# Antibody side chains at the surface of a MerR family regulator

The target was a bacterial MerR family transcriptional regulator.

Target sequence: MLIYRLYCFAGGEPVAHKSSEVSDMFDIEPRTLFVYESEHLIAPERTPTQRRRYSRRDIERVRLIRELTTVSGINLAGVKVIFSLMEAASKQRLPLPEADFPELAAARHLWE

Starting antibody Fv, with each chain numbered sequentially: VH: QVQLVQSGAEVKKPGSSVKVSCKASGYTFTKSFMHWVRQAPGQGLEWIGVIVPIFDETAYNQKFKGRATITADKSTSTAYMELSSLRSEDTAVYYCARTPFSDIRGKSISDVWGQGTLVTVSS VL: QIQLTQSPSSLSASVGDRVTITCSASSSVRFFKWYQQKPGKAPKAWIYKASNLASGVPSRFSGSGSGTDYTLTISSLQPEDFATYYCQQTYDNSDTFGGGTKVEIK

This is the structural model for those sequences.
């Protein structure tokens, strides 16, 4: 049964997603999300029963990881470097080469 | 060289427990999943469960929930599987198998297996 | 828990034959995998994500399928392909193996 209010972001209301929902969104194994978390690329919150819940920011980070790995052919080691550079650039307010990397420009808000 | 070395064969009585060890070498223990799989004589493979050592988190086949306990010692790169309340049906070869952390393409498959540990449950 | 049914449970074929084995899931699954196991040995990774060959697997092997129905095909059976083949799936952090298909060379 699909629960519309829990799956869709509407009117600015955040939605917390289960691992299975994120897995379905991106056609990835749920265990792949553990890999991203272990590399500090996402940081899902835990329920009182220790179940993972993925925020809108987590989902947007997963989408960026997917774009970098599947479209741009970058492995996770490279993605980690990119994320670290994005964080550093954001802290120093450095410009991005947006014309060359539109997926990074679209995701800059994740480090603001 | 990536290697999984398991503890030796065991003979157990019904009602007792067994704890099988699996020592990993040649790779970063915390950048993988460790599965436990058993195979009764002449039978197929049966998944017991998995541990994610970096998070110390487990998942189990429902059939074994309540009897199986999977743990890991990150300092010795060793995984353990304990099975309690043993029955004759638990006689099997028990394998550990790692699934490496992989890039996104769904390359999540158990590519290195231990040599197996025969556990015999007899009265 | 998802059940996987492999068919046939065993088969006997000659060198050079085309061999097809199937695995059916009780409900729709993804990230289907195959393992090869020879007698007295641990299983070996064979096919992942339904159709991708693991490292070192000969090109005569192929996998296909989606949803509930998956196949492993050997286009021209060789003597070293005598083994039992197991399918596997992952669902919500719970794995399931099929019952196995034993391939014997006539």
């Amino acid at each position: 049964m699909l629960i519309y209010r829990l799956y869709c972001f509407a009117g600015g209301e955040p939605v917390a997603h289960k691992s299975s929902e994120v897995s379905d969104m991106f056609d990835i194994e749920p265990r792949t999300l553990f890999v991203y978390e272990s590399e500090h690329l996402i940081a899902p919150e835990r329920t009182p029963t220790q179940r993972r819940r993925y925020s809108r920011r987590d989902i947007e980070r997963v989408r960026l990881i997917r774009e970098l790995t599947t479209v741009s052919g970058i492995n996770l080691a490279g993605v980690k470097v990119i994320f670290s550079l994005m964080e550093a650039a954001s802290k120093q307010r450095l410009p991005l080469p947006e014309a060359d990397f539109p997926e990074l420009a679209a995701a800059r808000h994740l480090w603001e | 060289q990536v290697q999984l070395v398991q503890s030796g064969a065991e003979v157990k009585k019904p009602g007792s427990s067994v704890k099988v060890s699996c020592k990993a070498s040649g790779y970063t223990f915390t950048k993988s999943f460790m599965h436990w799989v058993r195979q009764a004589p002449g039978q197929g493979l049966e998944w017991i469960g998995v541990i994610v050592p970096i998070f110390d988190e487990t998942a189990y086949n429902q059939k074994f929930k309540g009897r199986a306990t999977i743990t890991a010692d990150k300092s010795t790169s060793t995984a353990y599987m304990e099975l309690s309340s043993l029955r004759s049906e638990d006689t099997a070869v028990y394998y550990c198998a790692r699934t490496p952390f992989s890039d996104i393409r769904g390359k999540s498959i158990s590519d290195v297996w231990g040599q197996g540990t025969l556990v015999t449950v007899s009265s | 828990q998802i059940q996987l049914t492999q068919s046939p449970s065993s088969l006997s074929a000659s060198v050079g034959d085309r061999v097809t084995i199937t695995c059916s899931a009780s409900s729709s699954v993804r990230f289907f995998k195959w393992y090869q196991q020879k007698p007295g040995k641990a299983p070996k990774a064979w096919i992942y994500k339904a159709s991708n060959l693991a490292s070192g697997v000969p090109s005569r092997f192929s996998g296909s399928g989606s949803g509930t129905d998956y196949t492993l095909t050997i286009s021209s059976l060789q003597p070293e392909d005598f083994a039992t083949y197991y399918c596997q799936q992952t669902y919500d952090n719970s794995d399931t193996f099929g019952g196995g298909t034993k391939v014997e060379i006539k």

All structures and binding outcomes described here were computed, and none was measured.

## The binder loops around target E29

In trial 1, the light-chain substitution L:K33Y underperformed the starting design in silico. In CDR-L1, L:K33 had formed a salt bridge with target E29 while lying near the like charge of target R31 (binder residues carry H: or L:, and target residues have no prefix). The tyrosine variant could not be placed reliably on the target, but the result suggested that the salt bridge was worth more than any relief from repulsion.

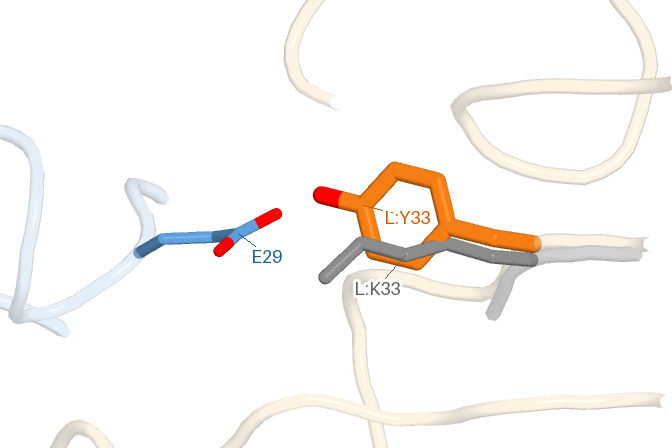
L:K33Y is laid onto the earlier pose beside E29, with the old side chain in gray, the new one in orange and the target in blue. Only one of the repeated predictions is pictured each time, with dashes for its possible hydrogen bonds; the text follows the consensus of the predictions, so the two can differ.

Trial 2, the heavy-chain substitution H:S108F, was predicted to be beneficial and became the running best. The serine in CDR-H3 had made a hydrogen bond to E29, whereas the phenylalanine lay against E29, R31, T32 and V35. Even charged and polar side chains contain nonpolar carbon, and covering this along with the valine probably repaid the lost hydrogen bond.

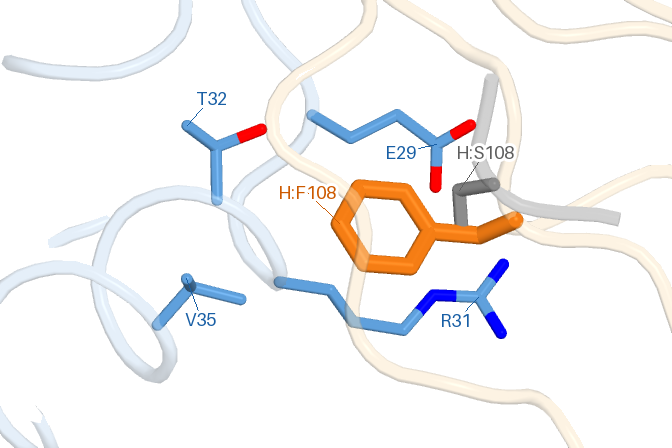
H:S108F is shown with target E29, R31, T32 and V35.

In trial 3, L:K33G was strongly disfavored by the calculation. Glycine removed the side chain that had paired with E29, and no dependable binding geometry emerged. Since both a large and a minimal replacement had fared poorly, the missing positive charge was the simplest shared explanation, perhaps compounded here by a more flexible backbone.

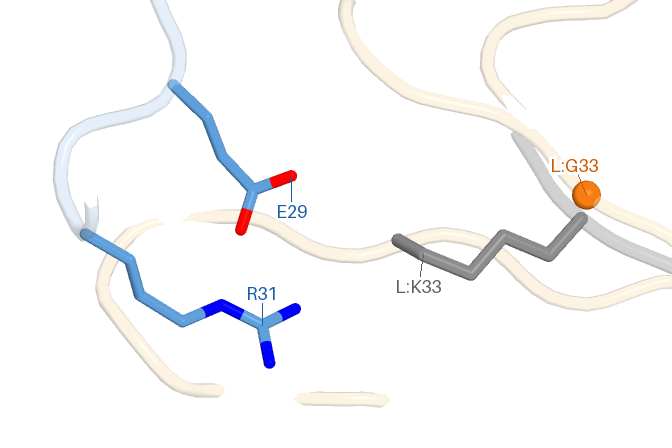
L:K33G is shown with target E29 and R31.

## CDR-H3 near target V35 and CDR-L1 near target D27

The predicted effect of H:S102R, in trial 4, was strongly negative. This CDR-H3 serine had only grazed V35, and the model found no convincing placement for the arginine variant. So slight a contact did not explain the loss, although a long, charged side chain may have been hard for the loop to accommodate.

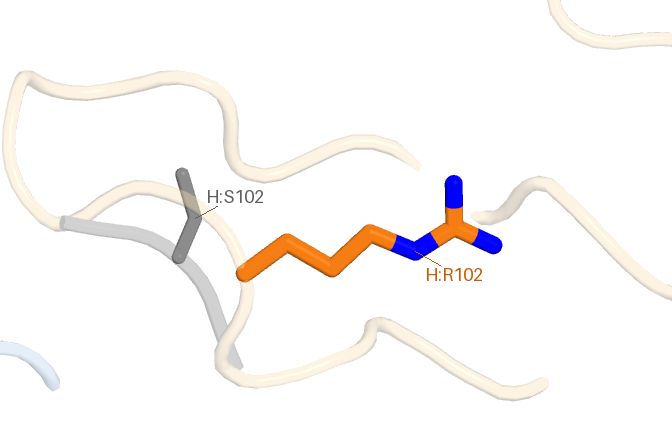
H:S102R is shown with no target residue close enough to be drawn.

Trial 5, L:R30S, gave a design that was far less likely to bind, by the model. The CDR-L1 arginine had rested against D24 and formed salt bridges with both D24 and D27. The variant's pose was uncertain, but serine has neither the reach nor the charge to engage two carboxylates in that way.

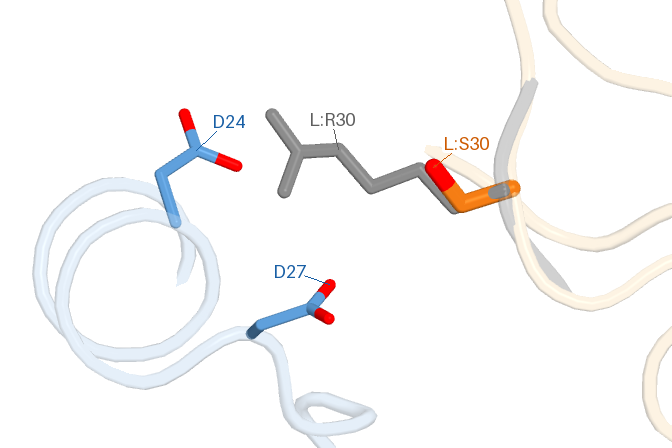
L:R30S is overlaid on the earlier pose near target D24 and D27.

In trial 6, H:S102V was predicted to be highly deleterious. The serine's glancing contact with V35 gave way to a complex too uncertain to interpret. Valine is compact and uncharged, so arginine's length and charge could not be the whole problem at this position. The loop may have depended on serine's small size or its hydroxyl group.

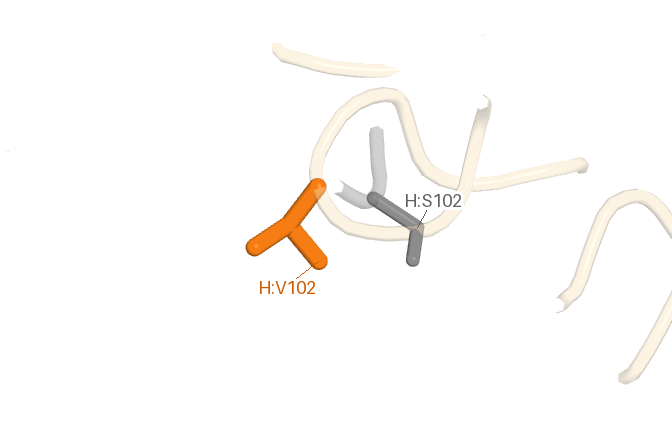
H:S102V is laid onto the earlier pose, with no target residue near enough to draw.

Trial 7, L:F31W, outperformed the running best in silico and was carried forward with H:S108F. In CDR-L1, tryptophan covered D27, I28 and E29, just as phenylalanine had, while neighboring L:R30 stopped packing against D24. With no new partner to account for the gain, a plausible reading was that the larger ring covered the same patch more fully.

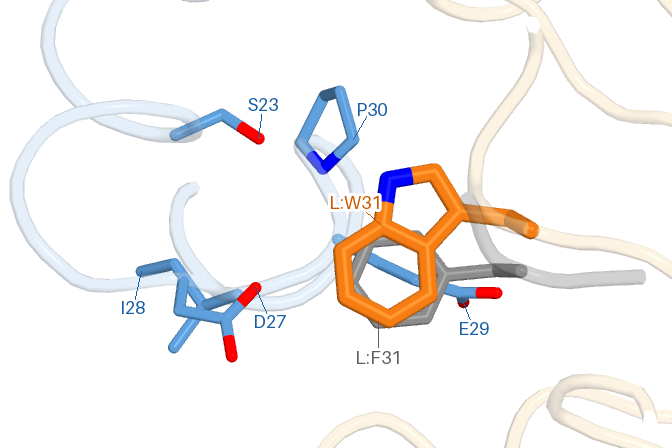
L:F31W is shown with target S23, D27, I28, E29 and P30.

The calculation heavily disfavored H:F108P in trial 8. The phenylalanine had spanned E29, R31, T32 and V35, and the proline variant had no well-defined position on the target. Proline cannot supply a broad aromatic face, and it also restricts the backbone, so lost packing and an altered CDR-H3 shape may both have contributed.

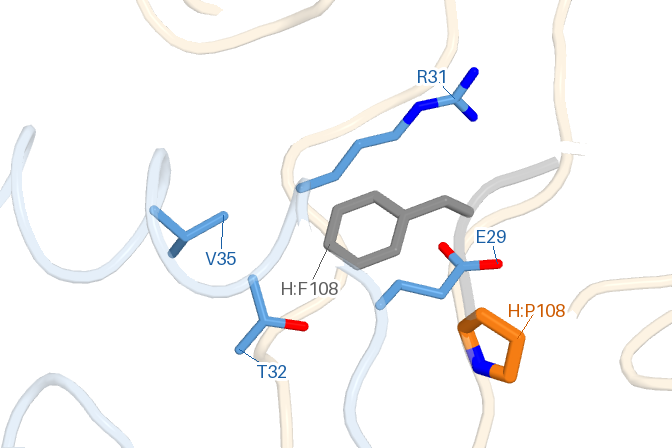
H:F108P is superimposed on the earlier pose with target E29, R31, T32 and V35.

In trial 9, L:R30N had a negative predicted effect. Arginine had paired with D24 and D27 and leaned on D27, whereas asparagine merely brushed D24. A new hydrogen bond from L:T90 to E29 did not make up the difference. A neutral polar group was apparently a poor substitute for a positive charge at this acidic patch.

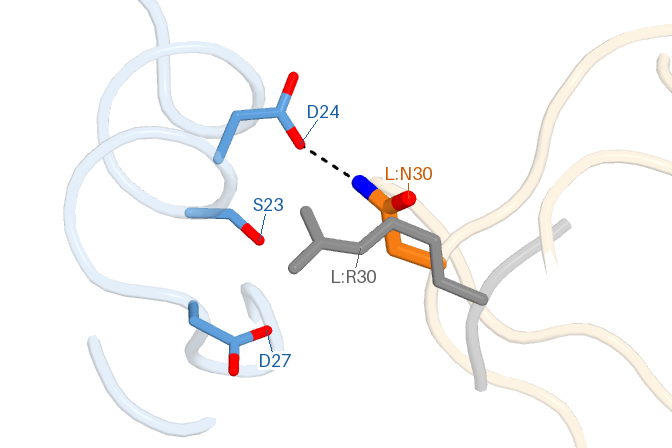
L:R30N is shown with target S23, D24 and D27.

## The target helix around F34 and its flanks

Trial 10, H:F33L, left the design less likely to bind, by the model. The CDR-H1 phenylalanine had contacted both R31 and F34, but leucine reached only R31. Elsewhere, L:W31 gained packing against P30, and H:D103 lost a hydrogen bond to the backbone of L76. Because leucine is also hydrophobic, the result pointed to the ring's shape and its aromatic contact with F34.

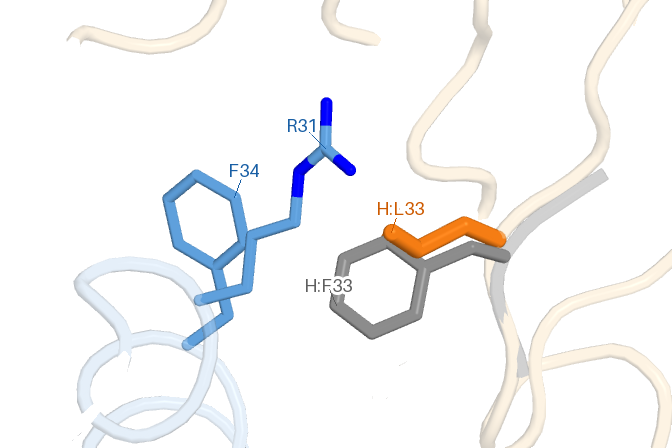
H:F33L is shown with target R31 and F34.

In trial 11, H:S102I underperformed the running best in silico by a wide margin. Serine had again made only a marginal contact with V35, and the variant yielded no trustworthy pose. Arginine, valine and isoleucine all added bulk and removed a hydroxyl, which suggested a constraint within the loop, although the target contacts could not establish one.

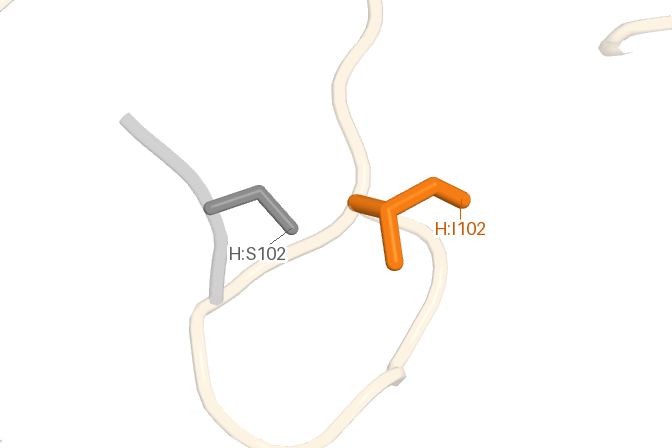
H:S102I is overlaid on the earlier pose, with no target residue within drawing distance.

H:F101V, in trial 12, was predicted to be strongly deleterious. This CDR-H3 phenylalanine had sat against V35, and the variant's contacts could not be assigned with confidence. Valine kept the nonpolar character but was probably too short to fill the space that the ring had occupied.

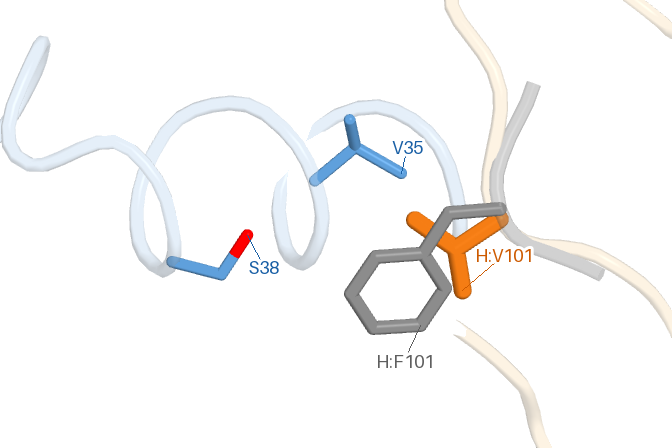
H:F101V is laid onto the earlier pose beside target V35 and S38.

Trial 13 repeated L:R30S, now alongside L:W31, and the predicted effect was again strongly negative. The salt bridges to D24 and D27 and the packing against D27 disappeared, leaving serine without a persistent partner. The hydrogen bond from H:D103 to the L76 backbone was also lost, as was a close approach of H:R105 to R66. The larger ring next door evidently could not compensate for the arginine.

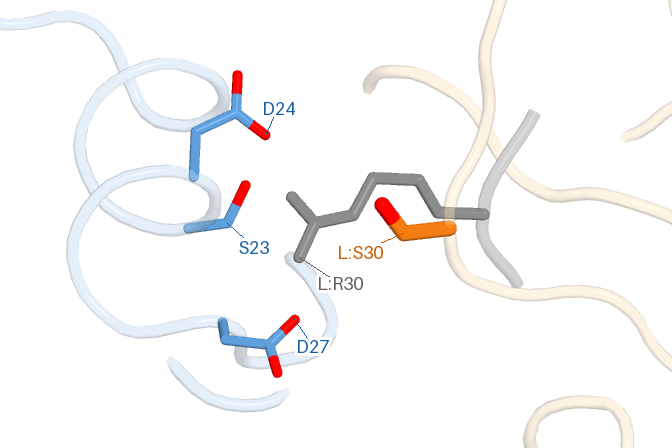
L:R30S is shown with target S23, D24 and D27.

In trial 14, H:F55S was sharply disfavored by the calculation. The CDR-H2 phenylalanine had lain across F34, E37 and S38 on the target helix, and without it the model settled on no clear arrangement. A small polar side chain would be expected to leave much of that surface uncovered.

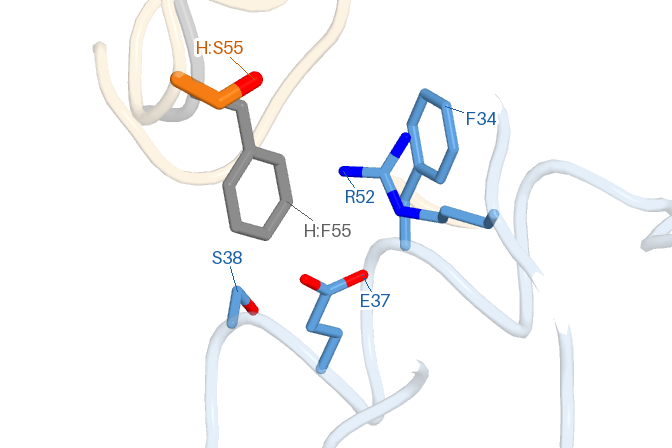
H:F55S is superimposed on the earlier pose with target F34, E37, S38 and R52.

## The target arginines R31 and R66

Trial 15, L:T90D, was predicted to be deleterious. The CDR-L3 threonine had scarcely reached R31, whereas aspartate packed against it and formed a salt bridge, and L:Y91 gained a hydrogen bond to D24. These added contacts did not explain the outcome. Possibly the carboxylate paid too much to shed its water, or met repulsion from E29 and from L:D95, which had paired with R31 in the starting design.

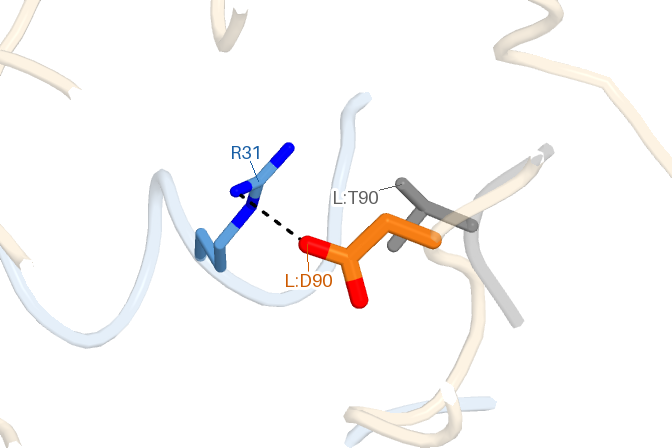
L:T90D is shown with target R31.

In trial 16, H:R105D made the design more likely to bind, by the model, and was retained. The CDR-H3 arginine had placed a positive charge near R66, while the aspartate rested against I28. Elsewhere, L:W31 gained contact with P30 and L:T90 formed a hydrogen bond to E29. Packing was lost from L:R30 and L:W31 to D27, and from L:N93 to F34. Relief of charge repulsion was a likely source of the gain, although these other shifts may have contributed.

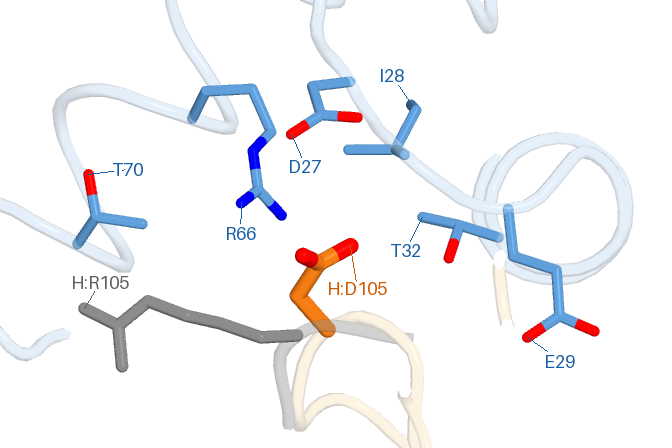
H:R105D is shown with target D27, I28, E29, T32, R66 and T70.

## The whole interface

The best design combined H:S108F + L:F31W + H:R105D. It far outperformed the start in silico, and its interface was predicted with moderate confidence.

Final sequence: VH: QVQLVQSGAEVKKPGSSVKVSCKASGYTFTKSFMHWVRQAPGQGLEWIGVIVPIFDETAYNQKFKGRATITADKSTSTAYMELSSLRSEDTAVYYCARTPFSDIDGKFISDVWGQGTLVTVSS VL: QIQLTQSPSSLSASVGDRVTITCSASSSVRWFKWYQQKPGKAPKAWIYKASNLASGVPSRFSGSGSGTDYTLTISSLQPEDFATYYCQQTYDNSDTFGGGTKVEIK

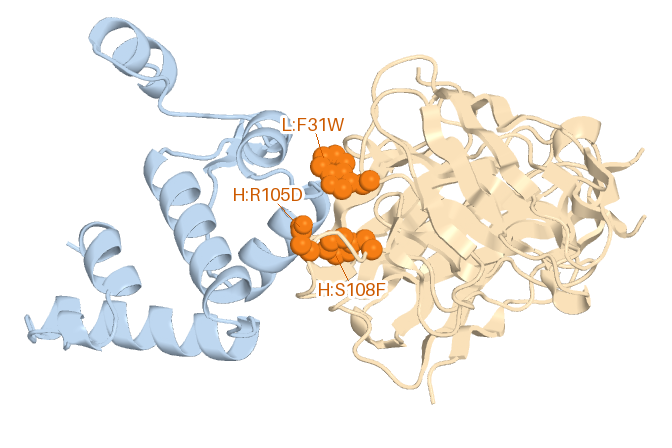
The final complex is shown with the target in pale blue, the binder in pale orange and the side chains that differ from the start as orange spheres.

The predictions favored aromatic coverage of the target from I28 to S38. This meant tryptophan at L:31 over I28, E29 and P30, together with phenylalanine at H:108 over E29, R31, T32 and V35, at H:33 against R31 and F34, at H:55 across F34, E37 and S38, and at H:101 against V35. Every smaller residue compared at these positions was less favored.

They also favored charges matched to their surroundings: arginine at L:30 for D24 and D27, lysine at L:33 for E29, and aspartate in place of the H:105 arginine that had approached R66. Salt bridges from H:K31 to E39, from H:E57 to R46 and R52, and from L:D95 to R31 appeared in both the starting and final models, but their importance was not tested.

By these calculations, a binder for this surface should avoid shrinking the aromatic side chains or neutralizing the CDR-L1 charges. It should also keep the small serine at H:102 and prefer threonine to aspartate at L:90, even though aspartate offers an extra salt bridge.